# Side-chain edits to a minibinder against holo-[acyl-carrier-protein] synthase

The target was bacterial holo-[acyl-carrier-protein] synthase, the enzyme that attaches a phosphopantetheine arm to acyl carrier protein. The binding site spanned several helices, a strand and a loop, and mixed aromatic side chains with arginines and other charged residues.

Target sequence: MIKGIGVDIVEISRIKEAVSRYGDRFLKRVFTQKELSYCQAHKAIRFPELAVRFAAKEAYAKANGTGITATLSWKHIEIVNDKAGKPHIYINGKKKPKIHVSLSHERNTAIAFVVME

Starting binder, a 70-residue helical minibinder: MIDDEEVDRTARRVAREYEEELRRGMPEGEMSLLALILALELYDDEAAADRFYRRLFAEFMRLAEEAERQ

Computed backbone of the complex, before any changes:
Amino acid sequence: MIKGIGVDIVEISRIKEAVSRYGDRFLKRVFTQKELSYCQAHKAIRFPELAVRFAAKEAYAKANGTGITATLSWKHIEIVNDKAGKPHIYINGKKKPKIHVSLSHERNTAIAFVVME
Amino acid sequence: MIDDEEVDRTARRVAREYEEELRRGMPEGEMSLLALILALELYDDEAAADRFYRRLFAEFMRLAEEAERQ
């Protein structure tokens, strides 16, 4: 039984602008260190990967029905890719196998889709 | 100390500045990112920024929803 669905779309250039203007204040507010390590290669940020993770956190918040709150912050929602490259959602460090996420990006658009069983 | 009521009032005032853009249609993810950016711009205090973000995003959603009904 599906208990919740969420989708979110964000422009990658908006994420680039936020990083350009606010740097670590933005990055460390939204993303875990593990996510940042995954999204950085050769001292460069992979902005499409960063943007899909932002969209995924928003999509999760919509599927959960609570939004981002004092008890469910950006960093409590973590997206981690497995060895095959499949993304998984962790909430407060615990993998959630009944919560599914799909990520896609093209040009300047990043999209994430979350289904909660 | 930052006054919660003043944060809330500021969020409502700022939200109205975006009313026209919201009427043209803004995806929820963009509303959320904009609210976060504005919170970071206006508040160094983490608790105040969190409160501002939540209030502003809620106002954006309310205004966008009202525009769809009209």

All structures and effects on binding came from a prediction model and are presumably reasonable estimates, not measurements. Each variant was built on, and compared with, the best design so far, called the incumbent. Edited positions always belong to the binder.

## Leucine in place of Glu30

Glu30, on the binder's second helix, formed a salt bridge with target Arg14. With leucine there, predicted affinity was essentially unchanged, and the starting design remained the incumbent. Leu30 packed against the same arginine, so nonpolar contact may have compensated for the lost charge pair.

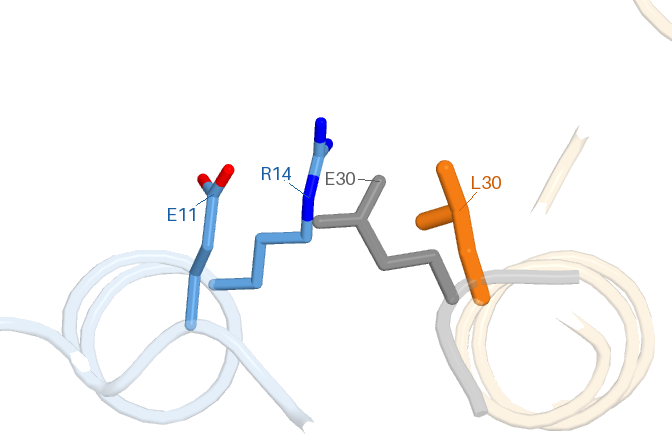
Leucine in place of Glu30 near target Glu11 and Arg14, with the old side chain gray, the new one orange and target residues blue. Here and below, any dashes link polar atoms that lie close in one sampled model; a bond that most other predictions lack is treated as absent in the text.

## Tyrosine in place of Ser32, tryptophan in place of Leu40

On the second helix, Ser32 hydrogen-bonded to target Glu58, while Leu40 lay against target Tyr22 and Phe26 and made a backbone hydrogen bond to target Arg25. The variant was a poorer predicted binder and was dropped. It could not be placed reliably on the target; either large ring may have crowded the interface.

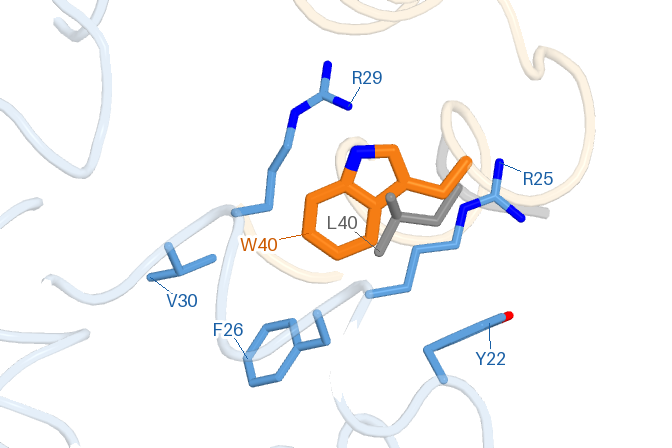
Tryptophan in place of Leu40, with target Tyr22, Arg25, Phe26, Arg29 and Val30.

## Tyrosine in place of Gly29, glutamate in place of Asp50, isoleucine in place of Arg54

Gly29, on the second helix, made a backbone hydrogen bond to target Asp8. On the third helix, Asp50 paired with target Arg29 and Arg54 rested on target Thr69.

The combination was predicted to be tolerated, without displacing the incumbent. Tyr29 covered target Ile9, Val10 and Glu11, and Ile54 still met Thr69. Glu50 only grazed the target, however, and binder Leu33 lost target Ile15. Gains and losses may have cancelled.

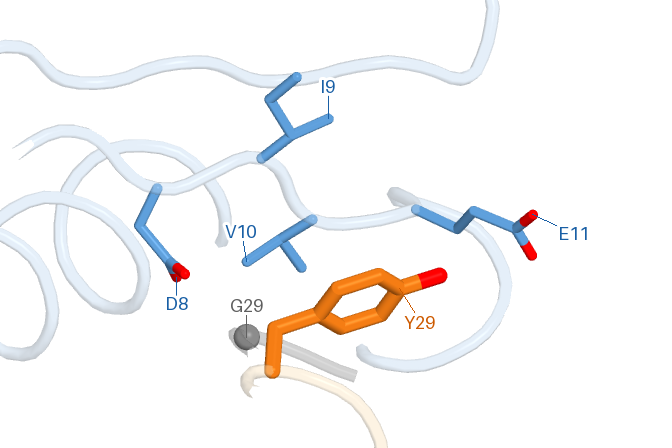
Tyrosine in place of Gly29, beside target Asp8, Ile9, Val10 and Glu11.

## Histidine in place of Glu28, phenylalanine in place of Leu33, asparagine in place of Asp50

Glu28, on the second helix, formed a salt bridge with target Lys62, as Asp50 did with target Arg29. Leu33 sat among target Arg14, Ile15, Phe26 and Phe54.

The variant scored level with the incumbent and was not adopted. His28 found no stable partner, Phe33 retained only target Arg14 and Phe54, and Asn50 hydrogen-bonded to target Arg29. Binder Gly29 also lost its bond to target Asp8. Neither salt bridge appeared indispensable, though the contacts did not explain why these losses cost so little.

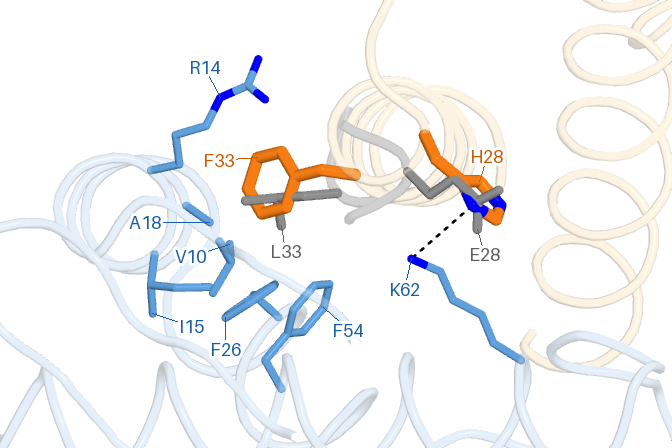
Phenylalanine in place of Leu33 and histidine in place of Glu28, with target residues including Arg14, Phe26, Phe54 and Lys62.

## Valine in place of Ala49

Ala49, on the third helix, scarcely reached target Arg29. Predicted affinity rose with valine, and this variant became the incumbent. Val49 packed against the arginine, suggesting that its extra methyl groups filled space beside that side chain's aliphatic stem.

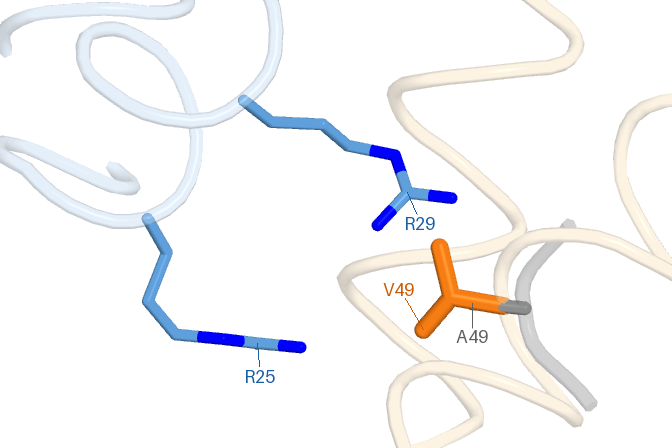
Valine in place of Ala49, beside target Arg25 and Arg29.

## Glutamine in place of Leu33, phenylalanine in place of Asp50

Leu33 occupied the largely hydrophobic patch around target Ile15, Phe26 and Phe54, and Asp50 paired with target Arg29. Together the edits were predicted to be severely damaging and were discarded. No dependable binding mode emerged. Burying a polar amide was a plausible cause, but the ring at position 50 could also have contributed.

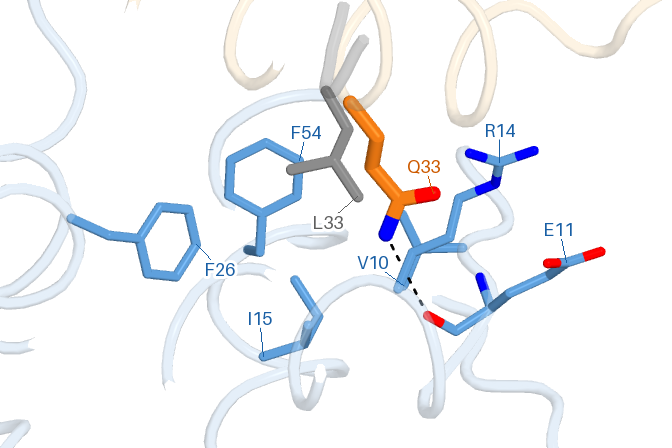
Glutamine in place of Leu33, with target residues including Arg14, Ile15, Phe26 and Phe54.

## Tyrosine in place of Leu36, arginine in place of Leu40

Leu36, on the second helix, contacted target Phe26 and Trp74; Leu40 contacted target Tyr22, Arg25 and Phe26. Predicted affinity fell sharply, so the incumbent stood. The position of the binder became uncertain. Tyrosine may have been too bulky, and arginine would have brought positive charge near target Arg25.

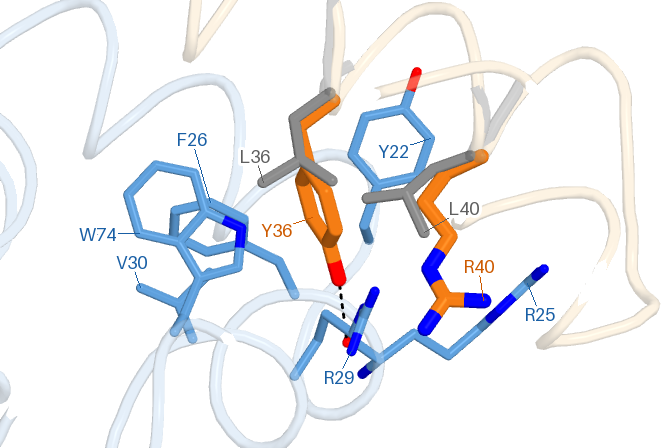
Tyrosine in place of Leu36 and arginine in place of Leu40, with target residues including Tyr22, Arg25, Phe26 and Trp74.

## Lysine in place of Leu33

Leu33, which touched target Arg14, Ile15, Phe26 and Phe54, was here edited alone. Lysine was predicted to diminish binding greatly and was rejected. The model gave no trustworthy complex, probably because a positive charge suited neither the hydrophobic patch nor the neighboring target Arg14.

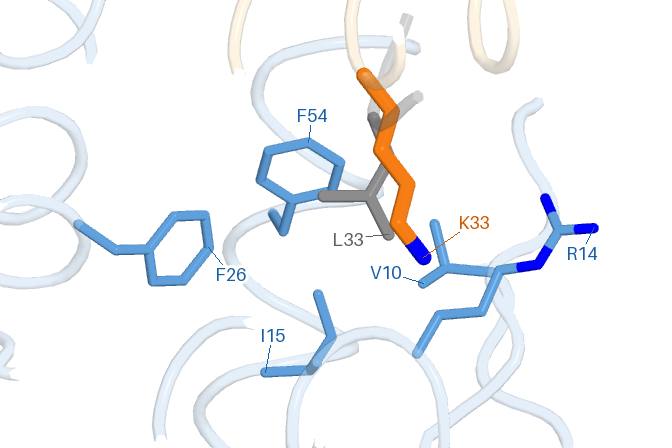
Lysine in place of Leu33, with target Val10, Arg14, Ile15, Phe26 and Phe54.

## Phenylalanine in place of Tyr53

Tyr53, on the third helix, lay against target Ile68 and Trp74. Removing its hydroxyl left predicted affinity about the same, and tyrosine was retained. Phe53 shifted to target Thr71 and Leu72. Binder Phe57 picked up target Ile68 and Thr69, binder Leu36 gained target Arg29, and binder Arg54 lost Thr69. This surface apparently allowed alternative packing.

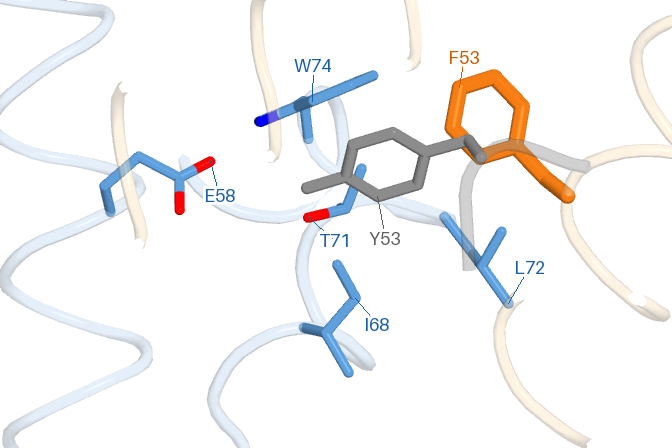
Phenylalanine in place of Tyr53, with target Glu58, Ile68, Thr71, Leu72 and Trp74.

## Aspartate in place of Glu46

Glu46, on the third helix, bridged target Arg25 and Arg29. The shorter acid was predicted to be tolerated but was not carried forward. Asp46 reached only Arg29, so one salt bridge seemed sufficient here.

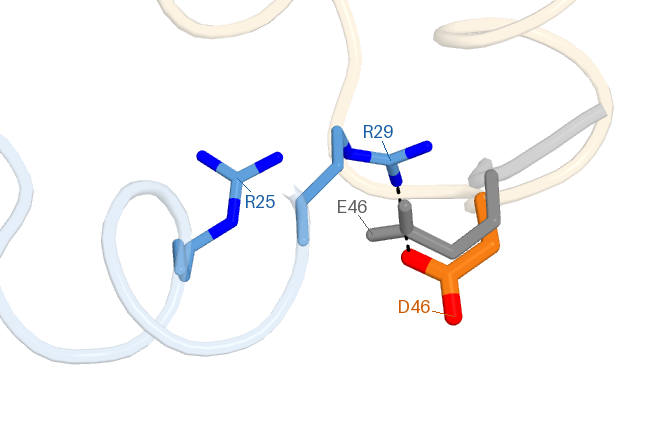
Aspartate in place of Glu46, beside target Arg25 and Arg29.

## Alanine in place of both Leu40 and Val49

Leu40 packed against target Tyr22, Arg25 and Phe26, and Val49 against target Arg29. The variant scored far below the incumbent and was set aside. Its placement on the target was unreliable. Because the starting design had docked with Ala49, lost leucine packing was the likelier cause, although the edits were not separated.

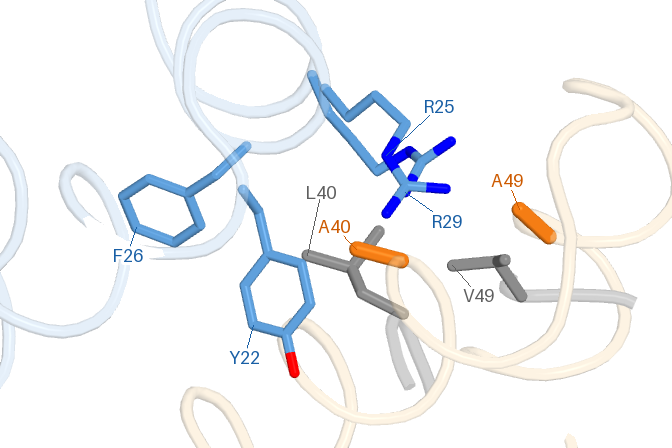
Alanine in place of Leu40 and Val49, with target Tyr22, Arg25, Phe26 and Arg29.

## Proline in place of Glu20, methionine in place of Ile37, phenylalanine in place of Tyr43

Glu20, on the first helix, had no persistent target contact. Ile37, on the second, touched target Ala18 and Tyr22. Tyr43, in the following loop, made a backbone hydrogen bond to target Arg25.

These edits were predicted to boost binding substantially, and all three entered the new incumbent. Met37 kept the old contacts, reached target Glu17 and added a backbone hydrogen bond to Tyr22. Pro20 still had no lasting partner, and Phe43 preserved the bond to Arg25. Methionine's longer, flexible chain offered the most visible explanation, but its contribution was not isolated.

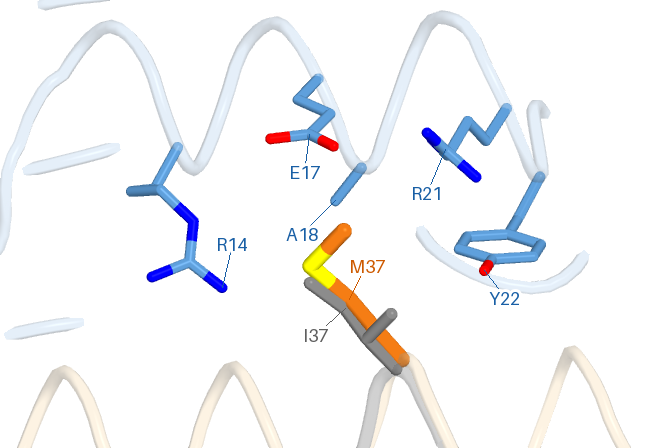
Methionine in place of Ile37, with target Arg14, Glu17, Ala18, Arg21 and Tyr22.

## Arginine in place of Phe57

Phe57, on the third helix, made no consistent contact with the target. Arginine had little effect on predicted affinity and was not kept. It formed a salt bridge with target Glu58 while binder Glu28 lost its bridge to target Lys62, possibly an even trade.

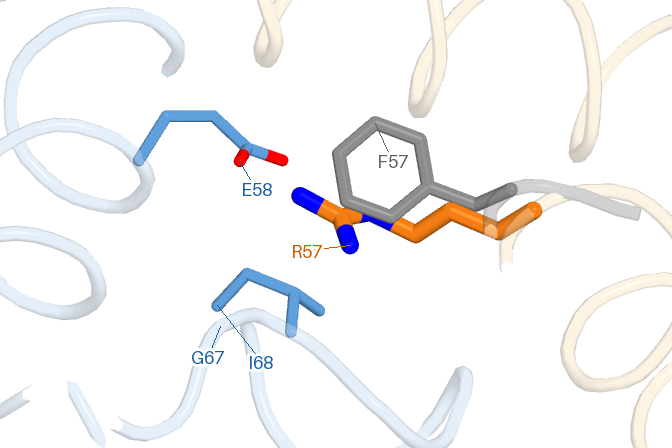
Arginine in place of Phe57, with target Glu58, Gly67 and Ile68.

## Alanine in place of Leu40, glutamate in place of Asp50, aspartate in place of Arg54

Leu40 lay against target Tyr22, Arg25 and Phe26, Asp50 paired with target Arg29, and Arg54 rested on target Thr69 and Ala70.

The result was a much poorer predicted binder, and the incumbent stayed. Ala40 kept only the backbone hydrogen bond to Arg25, both new acids merely brushed the target loop, and binder Leu33 lost target Ile15. Glu50 had appeared in a tolerated variant, so suspicion fell more on the packing lost at positions 40 and 54.

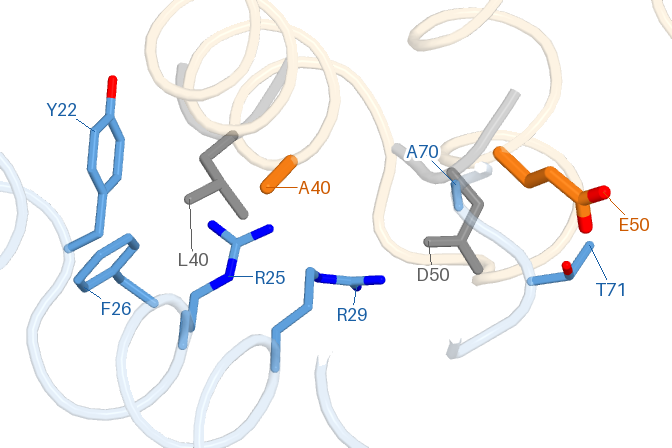
Alanine in place of Leu40 and glutamate in place of Asp50, with target residues including Tyr22, Arg25, Phe26 and Arg29.

## Isoleucine in place of Met37, alanine in place of Val49

Met37 contacted target Glu17, Ala18 and Tyr22, and Val49 contacted target Arg29. Restoring both starting residues made predicted affinity fall steeply, so neither reversion was kept.

Ile37 lost Glu17 and the hydrogen bond to Tyr22, and Ala49 hardly met Arg29. Binder Glu46 lost both salt bridges, although binder Asp44 gained one with target Arg25. Pro20 and Phe43 were still present, so they evidently could not sustain the predicted gains alone.

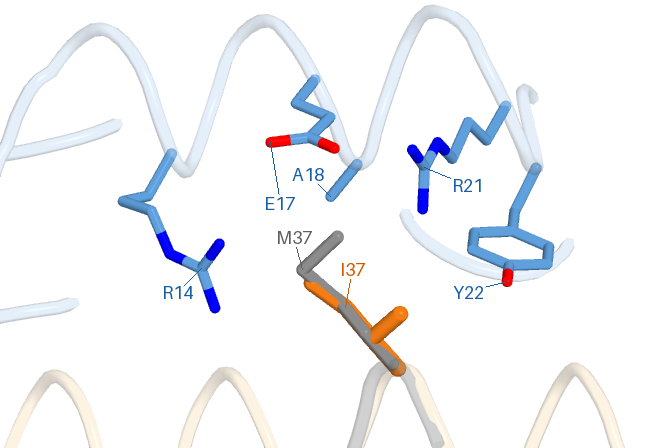
Isoleucine in place of Met37, with target Arg14, Glu17, Ala18, Arg21 and Tyr22.

## Phenylalanine in place of both Leu33 and Glu41

Leu33 touched target Arg14, Ile15, Phe26 and Phe54. Glu41, on the second helix, packed against and hydrogen-bonded to target Tyr22. The pair of edits was predicted to be highly damaging and was abandoned.

Phe33 kept the leucine's partners and added target Ala18, whereas Phe41 only skimmed target Arg21 and Tyr22. Binder Met37 exchanged target Glu17 for Phe26, and binder Glu28 lost its salt bridge. Since Phe33 had featured in a tolerated variant, losing Glu41 was the likelier cause, though the ring may have fitted this incumbent less well.

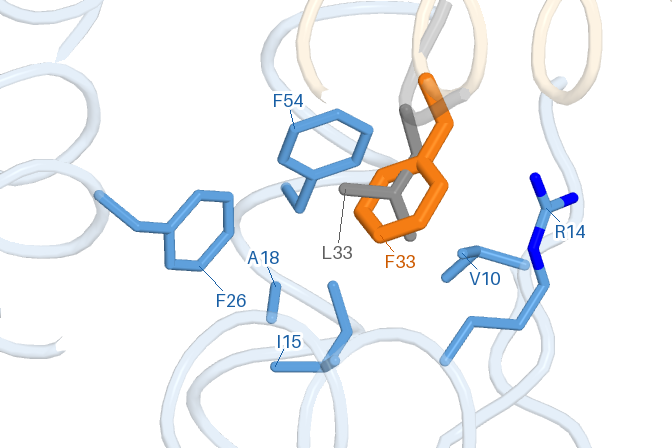
Phenylalanine in place of Leu33, with target residues including Arg14, Ile15, Ala18, Phe26 and Phe54.

## Phenylalanine in place of Tyr53, with Met37 present

Tyr53 still lay against target Ile68 and Trp74. The variant scored about level with the incumbent, and tyrosine stayed. This time Phe53 held both contacts, again suggesting a dispensable hydroxyl. Binder Arg54 lost target Thr69, and binder Glu28 gave up its bridge to target Lys62 and sat near the like-charged target Glu58.

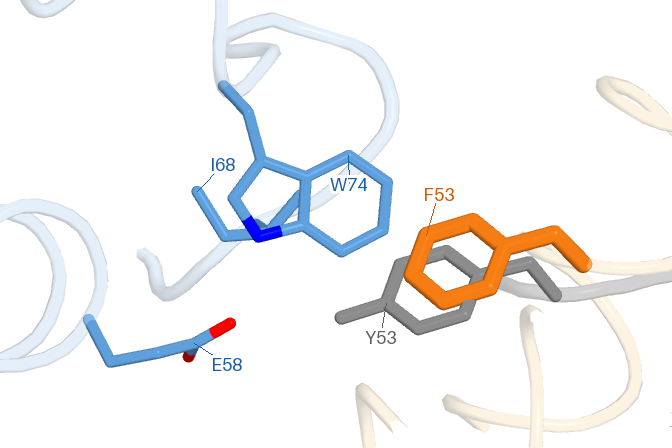
Phenylalanine in place of Tyr53, with target Glu58, Ile68 and Trp74.

## Glutamine in place of Glu30, leucine in place of Arg54

In this incumbent, Glu30 lay close to the like-charged target Glu11, and Arg54 rested on target Thr69 and Ala70. The edits were predicted to be advantageous, and both were adopted.

Gln30 packed against target Val10 and Glu11 and hydrogen-bonded to the Glu11 backbone, while Leu54 kept both loop contacts. Leucine at position 30 had earlier removed the charge without benefit, so the amide's hydrogen bond may have mattered. Leu54 could equally have contributed.

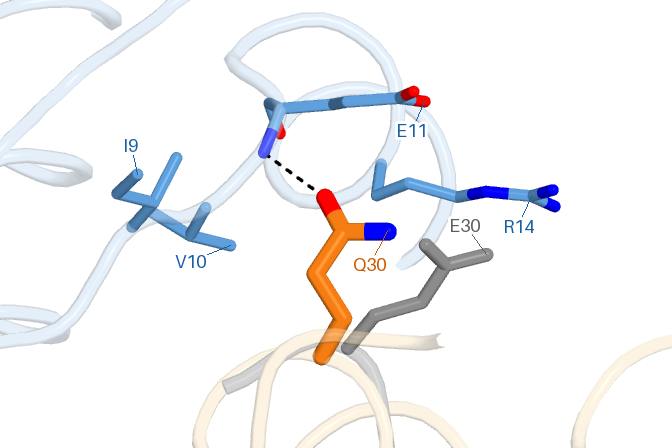
Glutamine in place of Glu30, with target Ile9, Val10, Glu11 and Arg14.

## The final design

This last variant was the best overall, a far better predicted binder than the starting design, with a confidently modelled interface. It carried Pro20, Gln30, Met37, Phe43, Val49 and Leu54.

Final sequence: MIDDEEVDRTARRVAREYEPELRRGMPEGQMSLLALMLALELFDDEAAVDRFYLRLFAEFMRLAEEAERQ

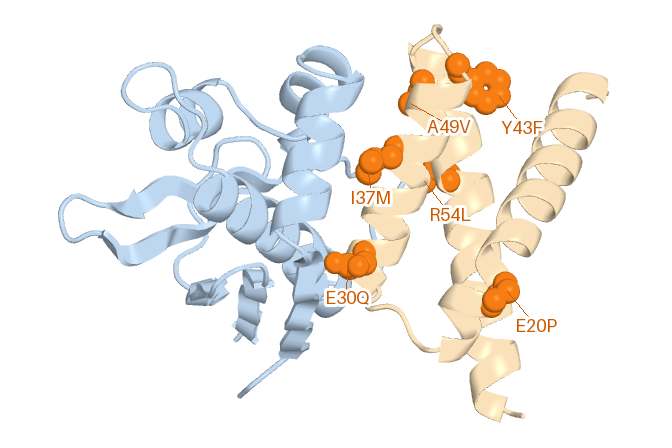
The whole final complex, with the target pale blue, the binder pale orange and side chains that differ from the start as orange spheres.

## What the predictions favor

The predictions favored a nonpolar ridge of binder Leu33, Leu36, Met37 and Leu40, facing target Ile15, Ala18, Tyr22, Phe26, Phe54 and Trp74. On the third helix, they favored valine at 49 against target Arg29 and accepted either tyrosine or phenylalanine at 53. Glutamine at 30 beside the target strand and leucine at 54 on the target loop were favored as a pair.

Around this core, binder Glu41, Glu46 and Asp50 complemented target Arg21, Arg25 and Arg29. Several individual salt bridges appeared expendable, though Glu41 seemed worth preserving.

The predictions argued most clearly against lysine at 33, and probably against polar residues there in general. Every variant that replaced Leu40, whether with a smaller, larger or charged side chain, was a poorer predicted binder, although each carried other edits. Tyrosine at 32 or 36 was suspect on similarly indirect evidence.